Side-chain changes in a minibinder against a Pectinidae SGNH protein

The target is an SGNH hydrolase-type esterase domain-containing protein from Pectinidae, or possibly one domain of it.

Target sequence: MKVVIIGHSFVRRLRELVEKDSDCANLRLETDKFQVNFRARGGLTVHKLRQQAELLSFNHTDLVFLQIGGNDLSTLSPYQVAHSIFDIVEHILNVNRARHVVVGQLFWRSPEATKSDLYNDKVVRTNLLLSEGAQCSRRITFWRHRGFWKKTLSFLSVDGVHLHVQAQRKYLQSVKAAILTVAKTID

Starting minibinder sequence: MSELEKKLRKVVKKNGGSSWYEIFAALLALRQELLSQWDPESEDYDKKRKEFNKEFRKIMKRIFKELEK

Predicted structure:
């Protein structure tokens, strides 16, 4: 099964963990069953992703896991972010010929790290829109990351944006679980 | 066909040729317009809103399943 994981710094740091720690190689998936590739860039927005041909240089992929939108919310409404995510999901399905796309739940950030008191409300509203929209297509899944909905924001590092070390390992397990769960429905 | 379903299908027909996510956006706008007509201070507002949203999602899922054919 060919898997491509696309996103901003959460995916970049996931790739780094996979490369650095042999216990995390291939997202702890069996290499004879799953071929995992990463397409990541820090600061990535949906608009930037659409403009970067190298990040979308794959075809005939079984599964794409997409973690994007958190960097868009500083300037765009939840509605605009959800719309842009579904637009690029359709590009991935129809142009890259992916069989299925998983959209990862967006994460809260600390108030200190955002330029907007409304950022976390926008996250909640965007995730609701993504969840409802994904139910309108059998080729799209909205994936909730269990263990990351705590108002204490204890999963964040001191910068208020990125996952701390242990939370990054939890994120790996969440992405692995998404791939395994959706792989059962593709067959 | 319920009156609610007729309203959703009218929006879908009006947006013929649009992408599915543009049709989805138009249906969400309809949902908000219909909800805004209710008195949020009425005694059973929360119950009616929950039932309305449940029925709206059910019809919307059925419509999009048909559109995927």
């Amino acid at each position: 099964m060919k898997v491509v994981i696309i996103g901003h710094s959460f995916v970049r740091r996931l790739r780094e963990l996979v490369e650095k720690d042999s216990d995390c190689a291939n997202l702890r998936l069996e290499t004879d069953k799953f071929q995992v590739n990463f397409r990541a860039r820090g600061g990535l927005t949906v608009h930037k992703l659409r403009q970067q041909a190298e990040l979308l240089s794959f075809n005939h992929t079984d599964l794409v896991f997409l973690q994007i939108g958190g960097n868009d919310l500083s300037t765009l409404s939840p509605y605009q972010v959800a719309h842009s995510i579904f637009d690029i999901v359709e590009h991935i399905l129809n142009v890259n010929r992916a069989r299925h796309v998983v959209v990862g739940q967006l994460f809260w950030r600390s108030p200190e790290a955002t330029k907007s008191d409304l950022y976390n409300d926008k996250v909640v509203r965007t995730n609701l829109l993504l969840s409802e929209g994904a139910q309108c297509s059998r080729r799209i899944t909205f994936w909730r990351h269990r263990g990351f909905w705590k108002k204490t924001l204890s999963f964040l590092s001191v910068d208020g944006v990125h996952l701390h070390v242990q939370a990054q390992r939890k994120y790996l397990q969440s992405v692995k679980a998404a791939i395994l769960t959706v792989a059962k429905t593709i067959d | 066909m319920s009156e609610l379903e007729k309203k959703l299908r009218k929006v879908v027909k009006k947006n013929g040729g649009s992408s599915w996510y543009e049709i989805f956006a138009a249906l969400l706008a309809l949902r908000q317009e219909l909800l805004s007509q209710w008195d949020p201070e009425s005694e059973d507002y929360d119950k009616k809103r929950k039932e309305f949203n449940k029925e709206f999602r059910k019809i919307m899922k059925r419509i999009f399943k048909e559109l995927e054919k």

All structures and effects on binding described here are computed predictions, not laboratory measurements.

Trial 1 changes arginine 31 to threonine in the second helix of the starting design, which is our template, meaning the best design so far. The binder's Arg31 forms a salt bridge with the target's Glu132. Basically, this change pushes predicted binding sharply downward. The variant cannot be placed on the target with confidence, so there are no new contacts to read. Threonine is short and uncharged, and the likely cost is the loss of a positive group that reaches the glutamate. The template keeps Arg31.

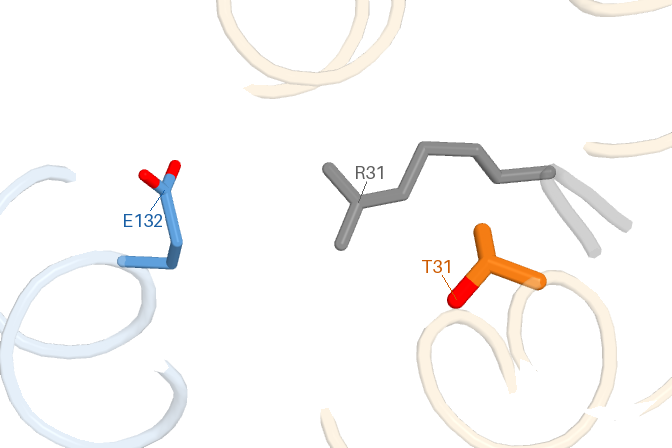
Arginine 31 to threonine near the target's Glu132, with the old side chain in gray, the new one in orange and the target residue in blue. In every panel, a dashed line is a polar contact in that particular model; the text goes by what most predictions agree on, which may be fewer bonds.

Trial 2 changes tyrosine 21 to phenylalanine, also in the second helix. Tyr21 lies against the target's His83, Phe86, Asp87 and Glu90, and forms a hydrogen bond with Asp87. With phenylalanine here, the design likely ranks alongside the template in predicted binding. The new ring, which lacks the hydroxyl, keeps His83 and Phe86 but trades the acidic residues for the target's Tyr79 and Ala82. Elsewhere, the binder's Glu68 settles against the target's Ser137. The new packing may offset the lost hydrogen bond. Tyr21 stays.

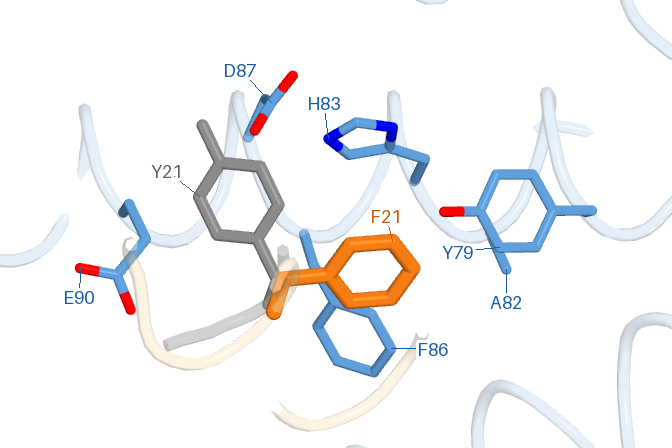
Tyrosine 21 to phenylalanine, with the target's Tyr79, Ala82, His83, Phe86, Asp87 and Glu90.

Trial 3 changes arginine 31 to glutamate, returning to the binder residue that pairs with the target's Glu132. Following this change, the binder is predicted to bind far more weakly. No reliable bound arrangement emerges. A negative side chain could repel Glu132, but neutral threonine also fares badly, so the simplest explanation for both is the missing salt bridge. The change is dropped.

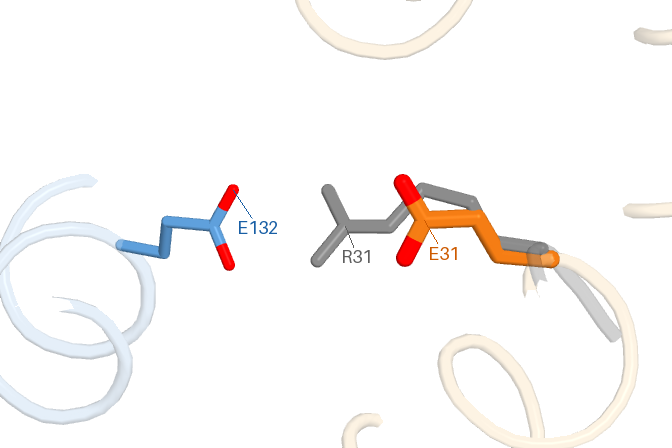
Arginine 31 to glutamate near the target's Glu132, with the variant laid onto the template's pose.

Trial 4 changes glutamate 22 to methionine in the second helix, where Glu22 only grazes the target's His83. My read on this prediction is that there is probably no real difference in affinity. Met22 rests more fully against His83, and the binder's Glu68 again gains contact with the target's Ser137. The added nonpolar contact seems to be worth little at this spot, and the template keeps Glu22.

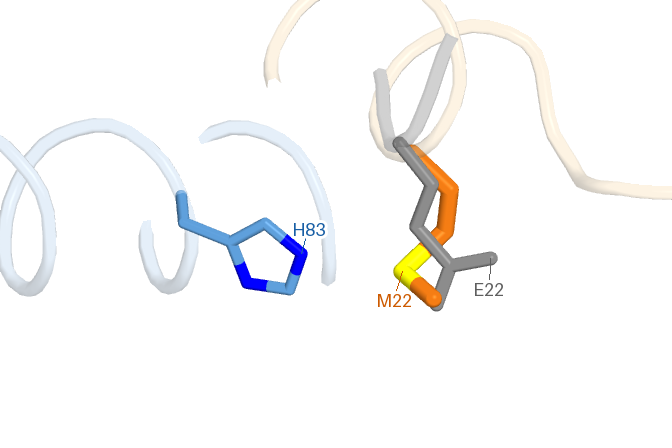
Glutamate 22 to methionine, with the target's His83.

Trial 5 changes arginine 57 to methionine in the third helix. Arg57 makes only glancing contact with the target's Glu132 and Gln135. After this change, the predicted affinity is higher. Met57 fits against Glu132. A glutamate has a short hydrocarbon stretch below its charged tip, and a flexible nonpolar side chain may cover this better than an arginine that was making no salt bridge. Met57 enters the template.

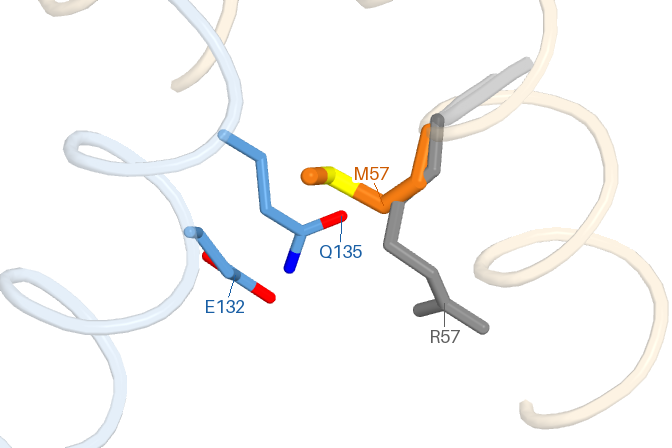
Arginine 57 to methionine, with the target's Glu132 and Gln135.

Trial 6 changes leucine 28 to valine in the second helix. Leu28 brushes the target's Tyr79, Leu129 and Glu132. In short, valine pushes modelled binding upward. Val28 sits snugly against Tyr79 and Leu129, so the smaller residue makes the firmer contact. Its compact shape probably suits this hydrophobic patch better and may let the surfaces settle together. Val28 is carried forward with Met57.

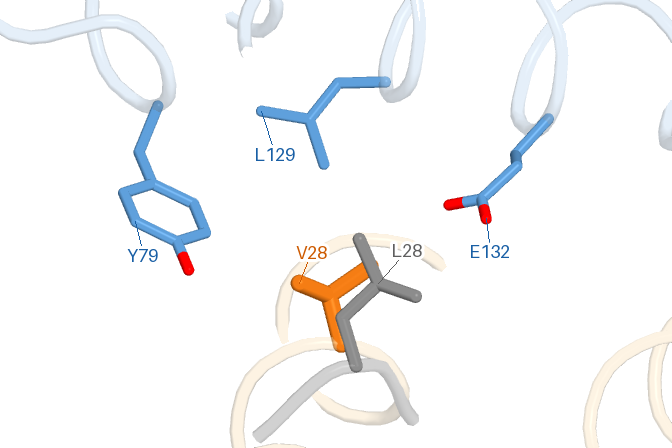
Leucine 28 to valine, with the target's Tyr79, Leu129 and Glu132.

Trial 7 changes lysine 69 to glutamine at the binder's C-terminal end, outside the helices. Lys69 has no lasting contact with the target. With glutamine, the design is expected to rank level with the template as a binder. Gln69 finds no steady partner either, which is presumably why removing the charge matters so little. Lys69 remains.

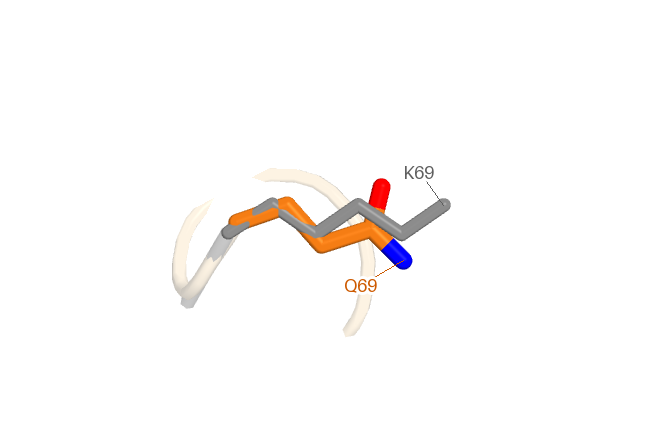
Lysine 69 to glutamine, with no target residue close enough to draw.

Trial 8 changes lysine 61 to arginine in the third helix. Lys61 lies along the target's Gln135 and makes a hydrogen bond to it. Following the swap, the binder is predicted to bind about as strongly as before. Arg61 reproduces both interactions. Lysine and arginine are both long, positive hydrogen bond donors, and Gln135 appears to accept either. The template keeps Lys61.

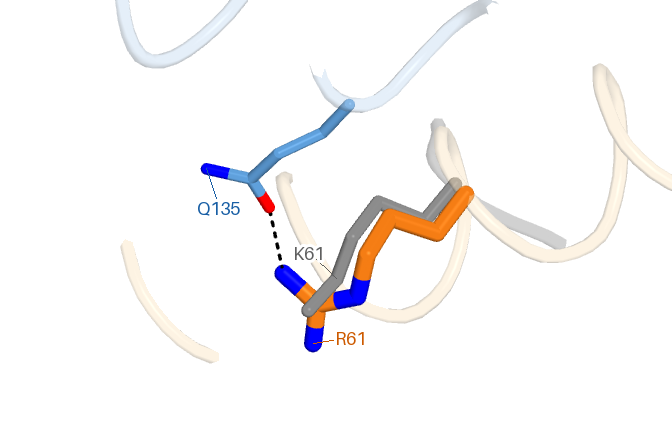
Lysine 61 to arginine, with the target's Gln135.

Trial 9 changes glutamate 22 to aspartate. In the current template, the binder's Glu22 forms a hydrogen bond with the target's His83. Basically, shortening it moves predicted binding neither up nor down. Asp22 also bonds to His83, which suggests that the carboxylate can reach its partner with one carbon fewer. The change is not adopted.

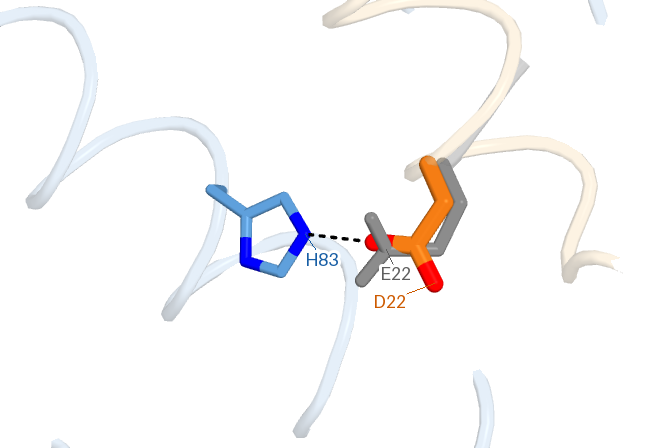
Glutamate 22 to aspartate, with the target's His83.

Trial 10 changes phenylalanine 64 to arginine in the third helix, where the ring of Phe64 covers the target's Cys136. After this change, the computed affinity is much lower. The binder's position becomes too uncertain to assign contacts. Cysteine is fairly nonpolar, and the binder's Trp20, Phe24 and Met60 also gather around it, so arginine probably brings a charge into a hydrophobic cluster while removing a ring that helps to form it. Phe64 stays.

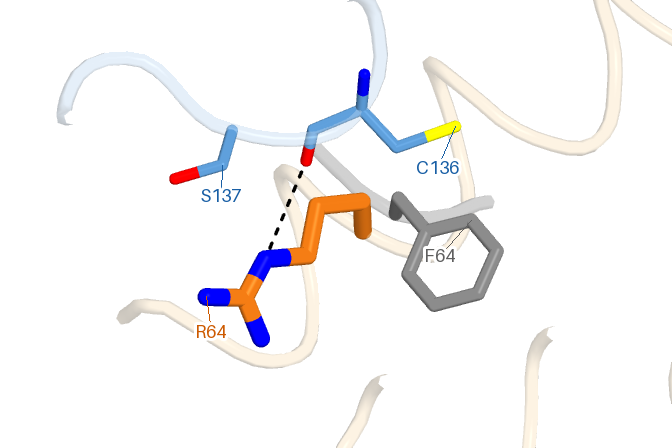
Phenylalanine 64 to arginine, with the target's Cys136 and Ser137.

Trial 11 changes alanine 25 to phenylalanine in the second helix. In the template, Ala25 only just reaches the target's His83. Put simply, the larger residue pushes predicted binding upward. Phe25 spreads across the target's Tyr79, Ala82, His83 and Phe86. Elsewhere, the binder's Trp20 gains contact with the target's Ser137, while the binder's Val28 loses its contact with Tyr79. The ring likely covers a largely aromatic surface that a methyl group leaves open, and this seems to outweigh the lost contact. Phe25 joins Val28 and Met57 in the template.

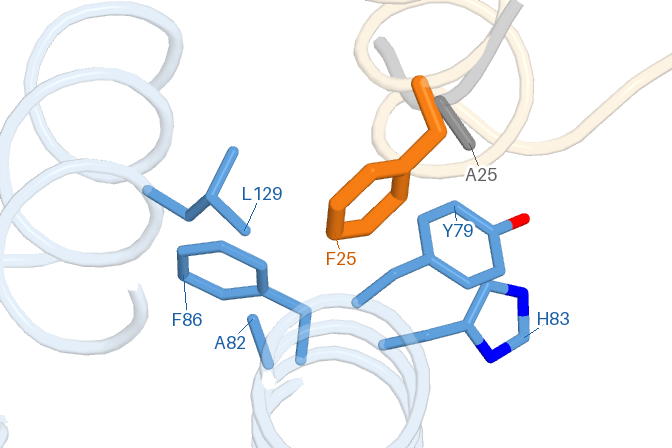
Alanine 25 to phenylalanine, with the target's Tyr79, Ala82, His83, Phe86 and Leu129.

Trial 12 changes glutamate 68 to glycine at the end of the third helix. Glu68 now leans on the target's Arg138, forming a salt bridge with its side chain and a hydrogen bond with its backbone. With glycine, the design likely ranks alongside the template in modelled binding. Gly68 retains only a faint contact with Arg138, so the contacts do not explain the result. Polar interactions near a mobile chain end may be worth little in competition with water. The template keeps Glu68.

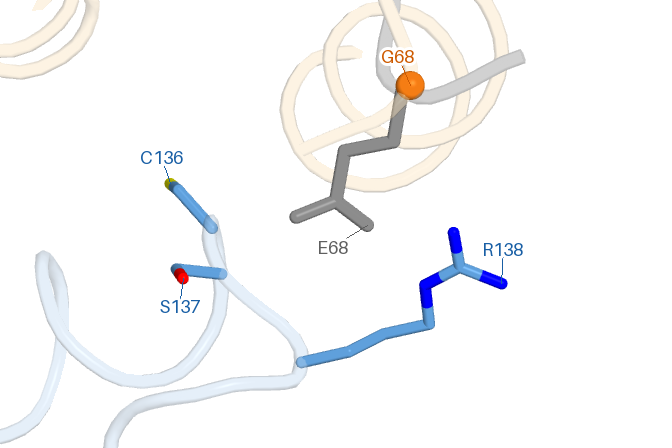
Glutamate 68 to glycine, with the target's Cys136, Ser137 and Arg138.

Trial 13 changes glutamate 22 to aspartate again, now with Phe25 in the binder. Here Glu22 both rests against the target's His83 and forms a hydrogen bond with it. Following the change, the binder is expected to hold the target about as strongly as before. Asp22 keeps the hydrogen bond but gives up the packing. Together with the methionine result, this suggests that the details of this contact matter little. Glu22 remains.

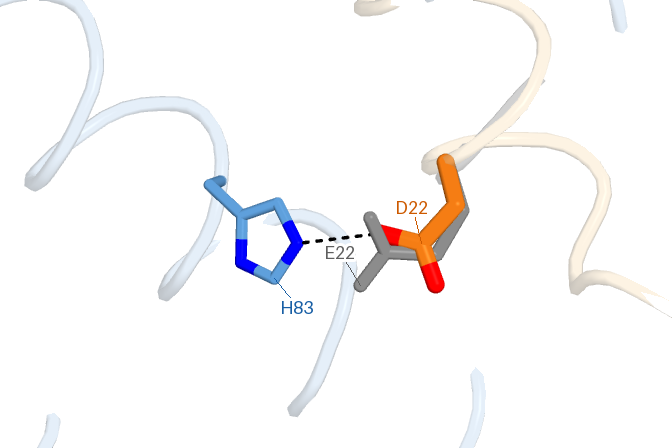
Glutamate 22 to aspartate, beside the target's His83.

Trial 14 changes phenylalanine 24 to asparagine in the second helix. Phe24 lies over the target's Glu132, Gly133 and Cys136. My read on the prediction for asparagine is a large probable loss in affinity. No trustworthy complex is found. Because glycine has no side chain, Gly133 probably leaves a hollow in the target's helix that a ring can fill and a small polar amide cannot. The template keeps Phe24.

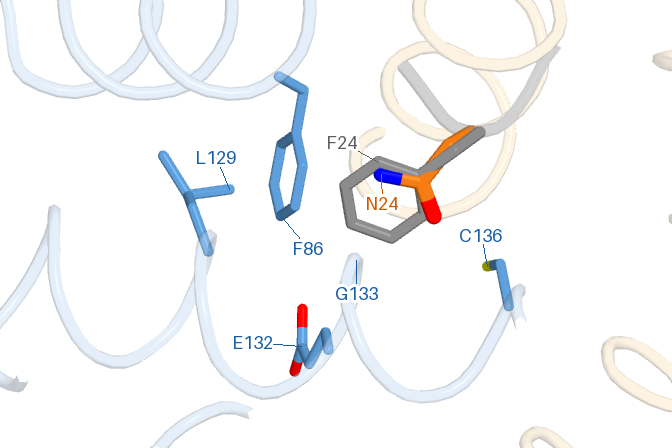
Phenylalanine 24 to asparagine, with the target's Phe86, Leu129, Glu132, Gly133 and Cys136.

Trial 15 changes leucine 34 to isoleucine, farther along the second helix, where Leu34 makes no consistent contact with the target. After this change, the predicted affinity is essentially the same. Ile34 does not engage the target either, and an equally sized hydrophobic residue probably disturbs the binder little. Leu34 stays.

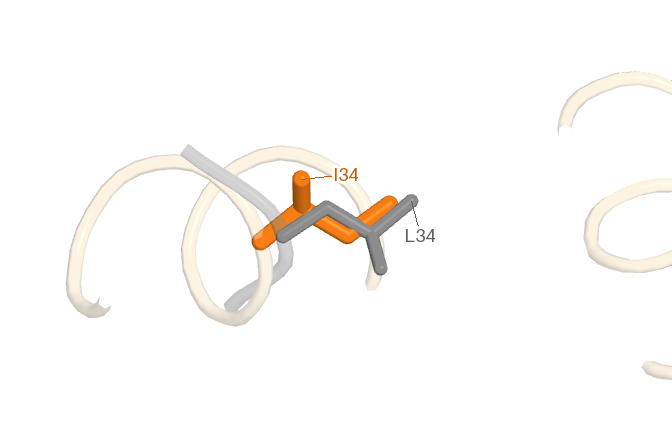
Leucine 34 to isoleucine, with no target residue near enough to draw.

The best design overall combines arginine 57 to methionine, leucine 28 to valine and alanine 25 to phenylalanine. It is predicted to bind far better than the starting design, and its interface is modelled with confidence.

Final sequence: MSELEKKLRKVVKKNGGSSWYEIFFALVALRQELLSQWDPESEDYDKKRKEFNKEFMKIMKRIFKELEK

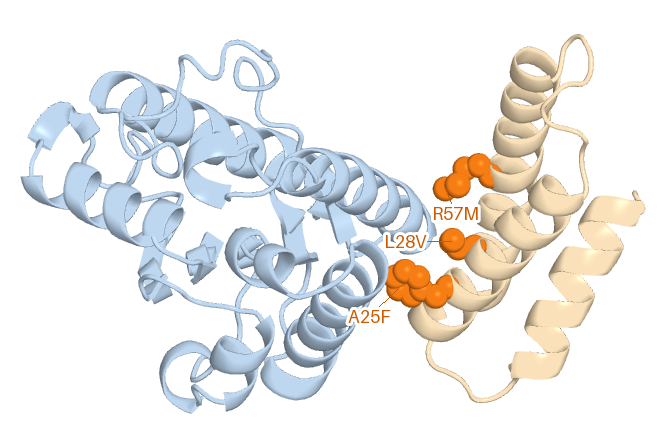
The whole final complex, with the target in pale blue, the binder in pale orange and the side chains that differ from the start as orange spheres.

Against this target, the predictions favor a broad aromatic and hydrophobic face with a well-placed positive charge. On the binder's second helix, that means Phe24 over the target's Gly133 and Cys136, Phe25 on the patch from Tyr79 to Phe86, compact Val28 against Leu129, and Arg31 paired with Glu132. Position 21 accepts either tyrosine or phenylalanine. On the third helix, they favor methionine at 57 beside the target's Glu132 and Gln135, and Phe64 over Cys136, while lysine or arginine serves at 61. The binder's Trp20 and Met60 also meet Cys136, but their importance is untested.

Binder positions 22, 34, 68 and 69 tolerate the changes tried, even the loss of a salt bridge at 68, so a visible contact is not necessarily an important one. What the predictions disfavor is giving up Arg31 for a short neutral or acidic residue, or replacing the rings at 24 and 64 with polar or charged side chains.